# Fitting a nanobody to a YkgJ family cysteine cluster protein

How can a binder cover exposed hydrocarbon while also accommodating the charges beside it? That is the problem posed by this largely helical site on a YkgJ family cysteine cluster protein from a Candidatus Bathyarchaeota archaeon, where leucines and isoleucines lie among lysines and glutamates. All structures and binding effects here are computed, and however plausible, none has been measured.

Target sequence: MHCLHCGKCCHRTEMELSLKDIQRLASAGFRPEDFITVHGDVPRLRNVNGWCYFYDPFKRRCKAYKLRPLGCRIYPVIYVEGEGFTLDKLCPMRHTVSEKEFKLKAKTLKKLLAKIDLERKAFLTLL

Starting nanobody: QVQLVESGGGSVQPGESLRLSCQASGRFFSTMPMAWYRQAPGKQRELVARIGFLGKTKYGDSAWGRFTISRDNTRNTVYLQMTSLNVEDTAVYYCNGKAYVYGEDAEVADYWGRGTQVTVSS

A model of the two together, with the target as the first chain:
Amino acid sequence: MHCLHCGKCCHRTEMELSLKDIQRLASAGFRPEDFITVHGDVPRLRNVNGWCYFYDPFKRRCKAYKLRPLGCRIYPVIYVEGEGFTLDKLCPMRHTVSEKEFKLKAKTLKKLLAKIDLERKAFLTLL
Amino acid sequence: QVQLVESGGGSVQPGESLRLSCQASGRFFSTMPMAWYRQAPGKQRELVARIGFLGKTKYGDSAWGRFTISRDNTRNTVYLQMTSLNVEDTAVYYCNGKAYVYGEDAEVADYWGRGTQVTVSS
């Protein structure tokens, strides 16, 4: 997949975070209270003025691109309840994802979603 | 595995201040709620202060208004700033942290330091 850094996926993001994603970003000096919003029992990337905390729409750049959540690395492969694994229509470069890349990312996404589901049982205790 | 090491304890006079530190080993600190507990001789261990990994704080009745908990994720350290100490603050102070344990069961484990003595006497 070839990313143009257009930021469309970073506008009003709903990207869910694993604990490992949070630990990786925090170890790099980003403060969890700045980049996390809590949605029920699941941590998500926070939006600031409609944009992901890490996305600079002026520079058209994610300031944490190398450390971005695993879900952002897998994007535009997403899971839609009732449909399964698919490519997000919001990504203009989604057609650059090969069938091989799609299958690999879908397997990774399945494991990530299972991890987040397991972690949600403990998440409120960690707050 | 997480190891917690307290420091900063000692003997002081009433009215004085102390700052306790607790340094955590390992990579989990940034997602760990951290807390200070204390236990005076003949008493039950009691919560002094707690700080969640998103920065939300909670204080025990004896500490409210006098003590401040804070954390530094870049140093893997939690602090307890104690002011206006009195003899009733004499206790062993324990650092506590909770960490998610990866496995089949979604368990959160408690980790405890060995404690640091605080003695307030004239």

Numbering runs sequentially along each chain, without an antibody scheme. Every mutation is in the nanobody, and each mutant is compared with the baseline, the best design up to that point.

## CDR2 and the hydrophobic patch

What does F53→V do in CDR2, where the phenylalanine rests against target I22, F123, L126 and L127?

It is predicted to weaken binding greatly, and the starting design remains the baseline. The mutant has no reliable modelled placement, so its contacts are unknown. Valine is probably too short to span this patch.

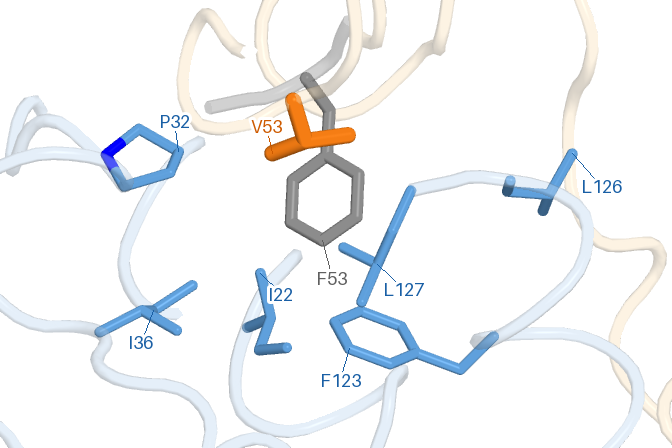
F53→V beside target I22, F123, L126 and L127, with the old side chain gray, the new one orange and target residues blue. Dashes in these pictures mark polar contacts in a single prediction; a bond that most other predictions lack is treated as absent in the text.

What about P33→T + L54→F, given that P33 in CDR1 touches target L126, and L54 in CDR2 meets target P32, I36 and L127?

Predicted affinity falls sharply, and the pair is dropped. Again no trustworthy complex emerges. Threonine adds polarity beside a leucine and phenylalanine may crowd its neighbors, but neither can be singled out.

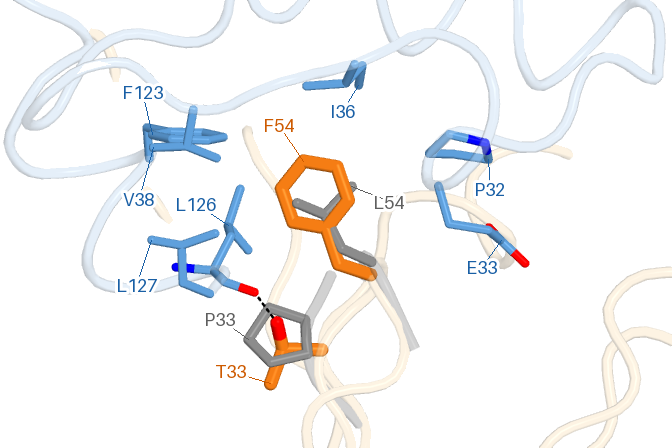
P33→T + L54→F near target P32, I36, L126 and L127.

## CDR3 and the charged edge

Y102 in CDR3 lies against target K20. How does Y102→D fare?

The mutation is computed to be favorable and enters the baseline. D102 forms salt bridges with target K20 and K115, which probably outweigh its closeness to the like-charged target E119. Other contacts shift too: binder Y100 gains a hydrogen bond to E119, binder F53 gains a backbone hydrogen bond with target L126, and binder T31 loses its hydrogen bond to target Q23.

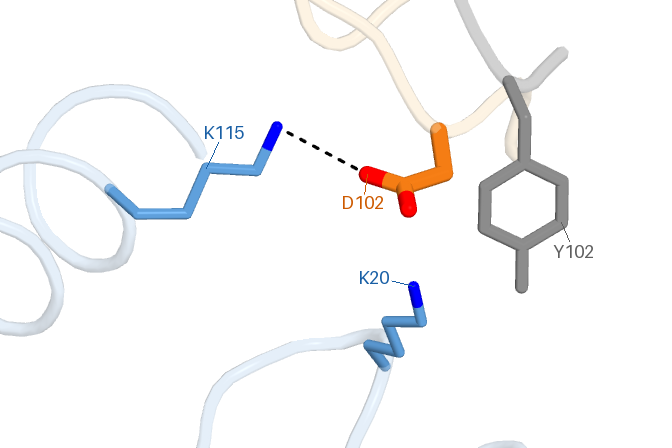
Y102→D with target K20 and K115, the old binder laid onto the new pose.

In the same loop, Y100 contacts target L19, E119 and A122, while E104 only grazes target L118. What follows from Y100→H + E104→V?

This mutant is expected to be a much weaker binder and is set aside. It cannot be placed on the target with confidence. Y100 had more contacts to lose, making the smaller, more polar histidine the likelier cause, though the effects are not separated.

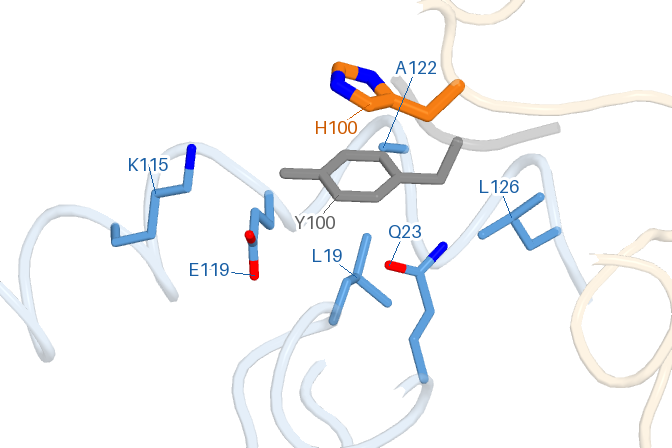
Y100→H near target L19, E119 and A122, the mutant laid onto the earlier design's pose.

## CDR1 and the surrounding loops

S30 in CDR1 scarcely reaches target A26 and P32, and binder P33 sits against target L126. What is the effect of S30→L + P33→A?

Predicted affinity rises markedly, and both mutations join the baseline. L30 now packs against A26 and P32, A33 keeps the L126 contact, and binder D102 is no longer close to target E119. Leucine plausibly buries nonpolar surface that serine left open, but removing proline may also let the loop settle, so the credit belongs to the pair.

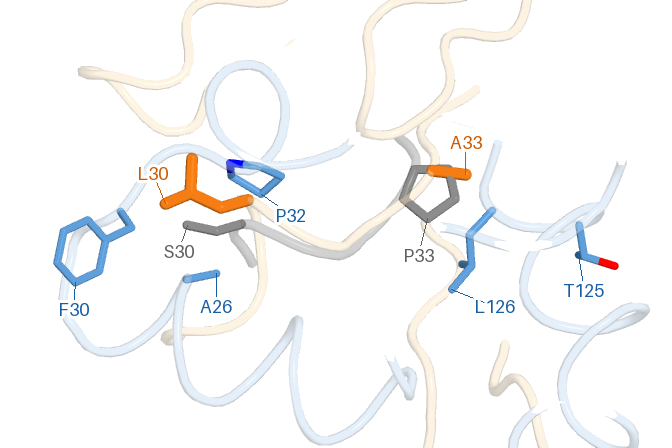
S30→L + P33→A with target A26, P32 and L126.

E107 in CDR3 makes no lasting contact with the target. Does E107→S matter?

Predicted affinity is essentially unchanged, so the baseline keeps glutamate. Serine makes no steady contact either, suggesting that this position lies outside the interface.

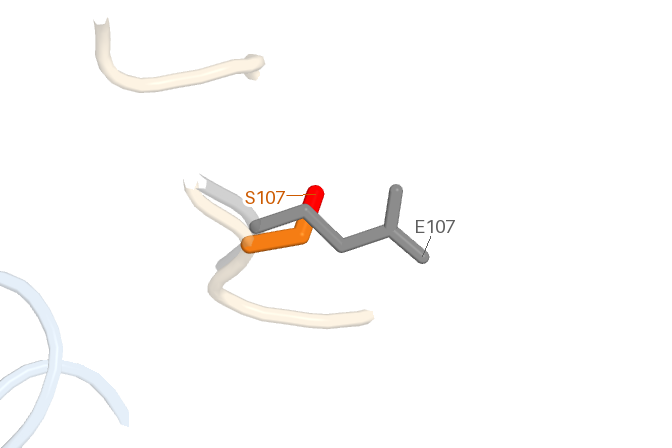
E107→S, with no target residue near enough to draw.

How does L30→D + K98→R behave, when L30 covers target A26 and P32, and K98 in CDR3 leans on target T125?

The pair is expected to reduce affinity and is not kept. D30 touches P32 but loses A26, and R98 lies against target L126 instead of T125. A short, charged side chain seems ill suited to the nonpolar spot at position 30, although arginine may share the blame.

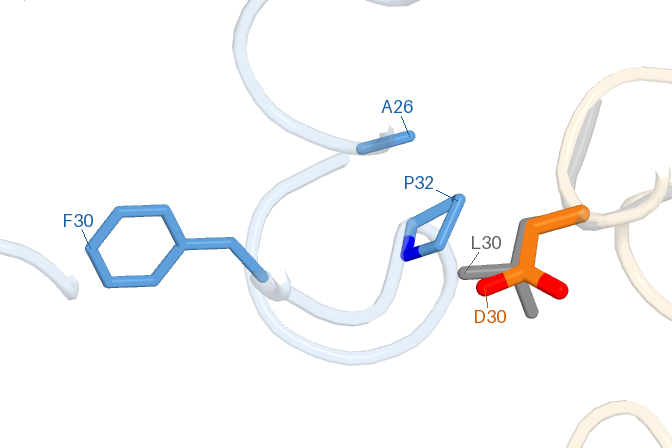
L30→D beside target A26, F30 and P32.

## The target's C-terminus and adjoining helix

G52 in CDR2 just brushes target L126 and L127. What happens with G52→M?

The mutation is computed to be strongly unfavorable, and glycine stays. Methionine does pack against the leucines, but binder R50 loses its hydrogen bonds to the backbone of target T125 and L127, and binder F53 trades target I36 for I22. The added bulk probably disturbs the close fit of the whole loop.

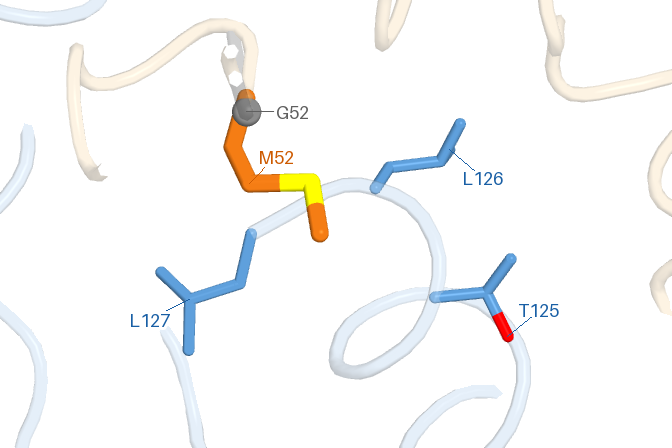
G52→M with target T125, L126 and L127.

What comes of E104→D in CDR3, where the glutamate makes only glancing contact with target L118?

Binding is predicted to stay about the same, and the baseline stands. Aspartate keeps the charge and only skims target K115 and L118, so shortening the side chain apparently changes little.

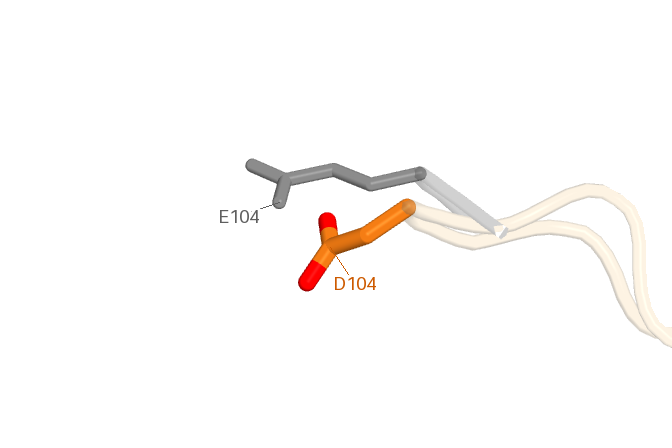
E104→D, with no target residue within drawing range.

## The hydrophobic patch and charged edge together

F53 now lies against target P32, I36, F123 and L126, while D102 pairs with target K20 and K115. What does F53→S + D102→S do?

It is predicted to weaken binding severely and is discarded. S53 hydrogen-bonds to the L126 backbone but loses the ring's packing, and S102 holds no steady contact. The backbone hydrogen bonds from binder Y100 to target Q23 and binder G103 to target K115 also vanish. Both substitutions probably contribute, given the earlier results at these positions.

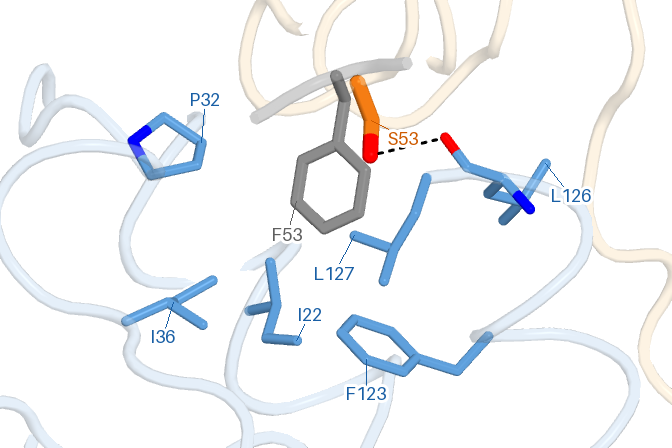
F53→S near target P32, I36, F123 and L126.

In the baseline, Y100 packs against target L19 and Q23, bonds to Q23 through its backbone, and hydrogen-bonds to target K115 and E119. How does Y100→L compare?

Predicted affinity falls, so tyrosine is retained. Leucine touches target L19, E119 and A122, but the Q23 contacts and the hydrogen bonds are gone, as is binder K98's contact with target T125. Hydrophobicity alone seems insufficient here; the ring's shape, its hydroxyl or both may matter.

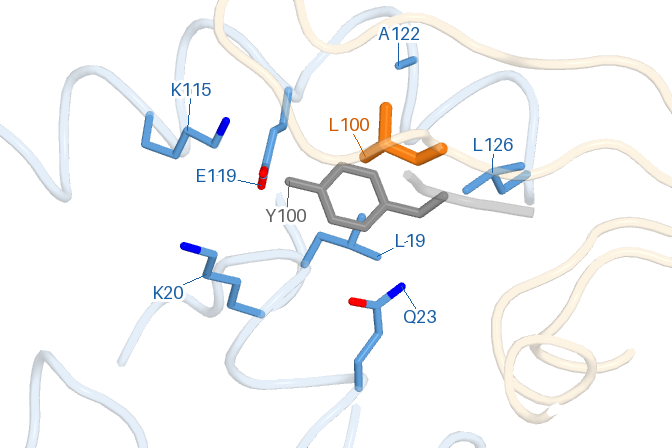
Y100→L among target L19, Q23, K115, E119 and A122.

What about A33→K + Y100→E, replacing the alanine against target L126 and that same tyrosine between target L19 and E119?

The mutant is expected to be a far weaker binder and goes no further. No dependable bound arrangement is found. Lysine would bring bulk and charge against a leucine, and glutamate could repel E119; either might be enough.

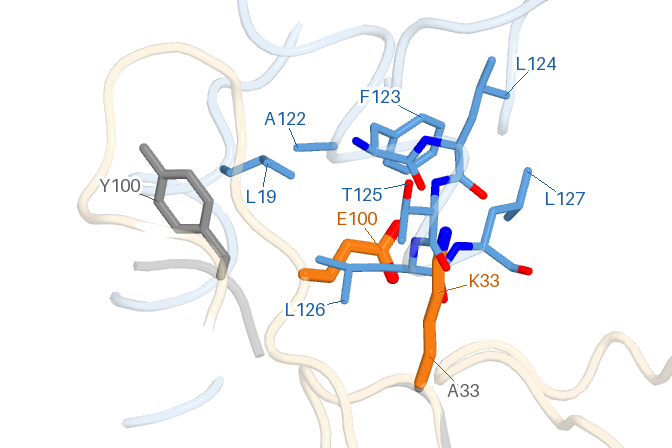
A33→K + Y100→E near target L19, A122 and L126, the mutant laid onto the earlier design's pose.

## The CDR1 rim

F28 in CDR1 makes only light contact with target Q23. What does F28→M change?

The mutation is computed to be roughly neutral and is not adopted. Methionine is just as marginal beside Q23, and binder K98 loses its contact with target T125 at no evident cost.

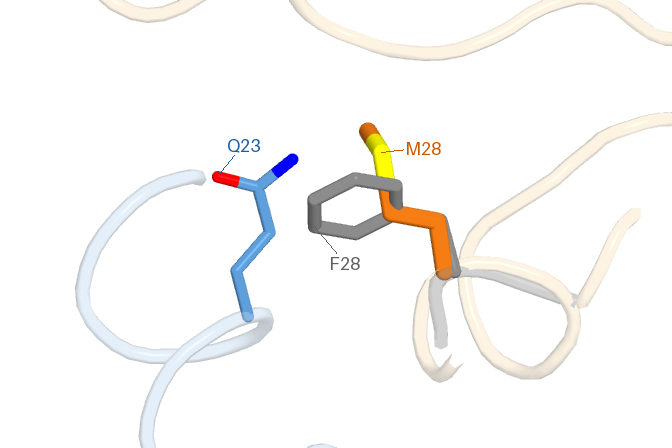
F28→M beside target Q23.

And F28→L, which puts a branched side chain at that same loose contact with target Q23?

Predicted affinity again holds level, leaving the baseline as it is. Leucine also merely grazes Q23, so the interface seems indifferent among these nonpolar residues.

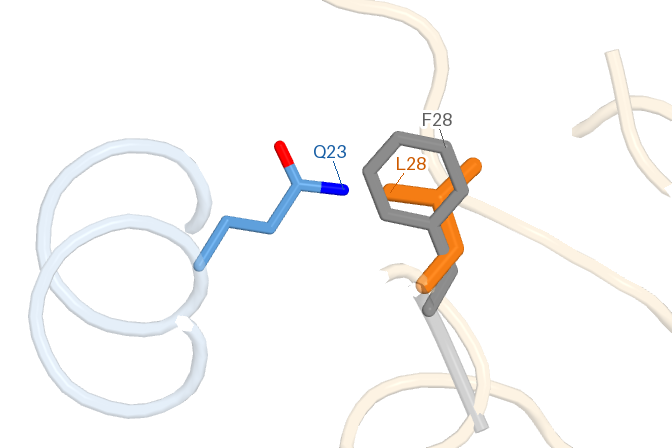
F28→L beside target Q23.

## Positions 50, 53 and 100

What results from F53→L + Y100→L, with F53 on the patch around target I36 and F123, and Y100 against target L19 and Q23?

The combination is predicted to weaken binding and is not carried forward. L53 keeps target P32 and L126, including the backbone hydrogen bond, but loses I36 and F123. L100 makes the same contacts as it did alone. Since Y100→L is itself computed to be unfavorable, any separate cost of F53→L is unclear.

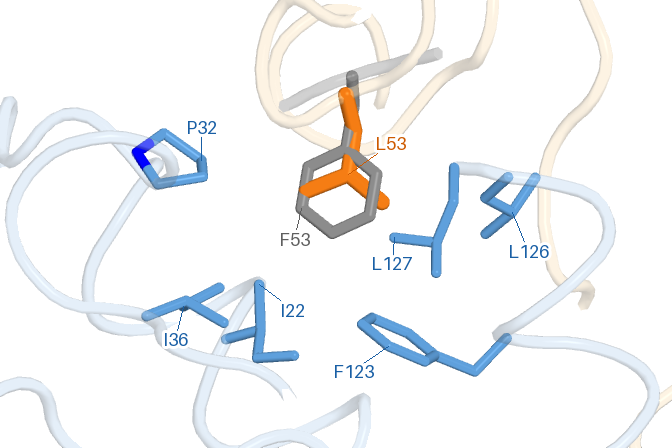
F53→L near target P32, I36, F123 and L126.

R50 in CDR2 hydrogen-bonds to the backbone of target T125 and L127, and Y100 to target K115 and E119. How does R50→K + Y100→F fare?

Affinity is expected to remain much the same, and the baseline is unchanged. K50 hardly reaches T125. F100 packs against target L19 and E119 and keeps the backbone bond to target Q23, while losing tyrosine's other hydrogen bonds. Unless the mutations offset each other, the ring probably matters more than the hydroxyl. R50's bonds also look dispensable, so their loss is unlikely to explain the G52→M result by itself.

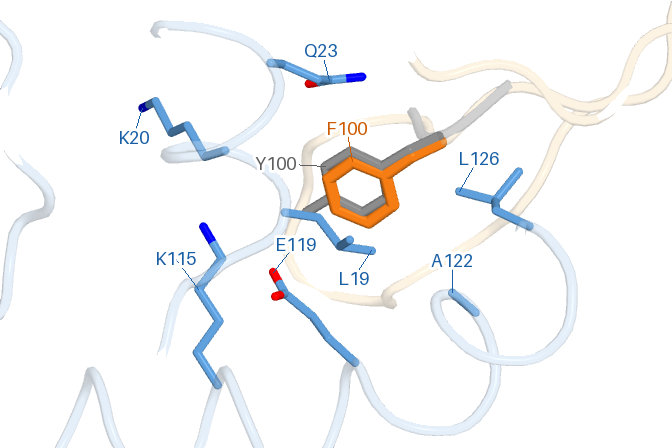
Y100→F among target L19, Q23, K115 and E119.

## What this target wants

The best design carries S30→L + P33→A + Y102→D. Its interface is modelled with confidence, and it is expected to be a much stronger binder than the starting nanobody.

Final sequence: QVQLVESGGGSVQPGESLRLSCQASGRFFLTMAMAWYRQAPGKQRELVARIGFLGKTKYGDSAWGRFTISRDNTRNTVYLQMTSLNVEDTAVYYCNGKAYVDGEDAEVADYWGRGTQVTVSS

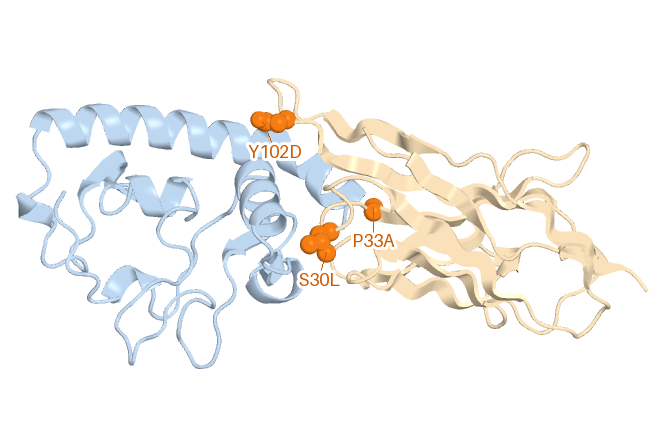
The whole final complex, with the target pale blue, the binder pale orange and side chains that differ from the start as orange spheres.

The predictions favor broad nonpolar coverage next to a well-placed negative charge. Binder position 53 suits a large hydrophobic side chain, with phenylalanine spanning target P32, I36, F123 and L126 and binder L54 alongside. Position 100 suits tyrosine, or probably phenylalanine, against target L19 and Q23. Aspartate at 102 complements target K20 and K115. In CDR1, leucine at 30 covers target A26 and P32, and alanine at 33 fits against target L126, although their benefit is computed only as a pair.

The predictions argue against small side chains at 53, bulk at 52 and leucine at 100. Charge at 30, 33 or 100 also looks unfavorable, though each was tried only alongside another mutation. Peripheral positions 28, 104 and 107 tolerate the substitutions tried singly, but offer no predicted gain.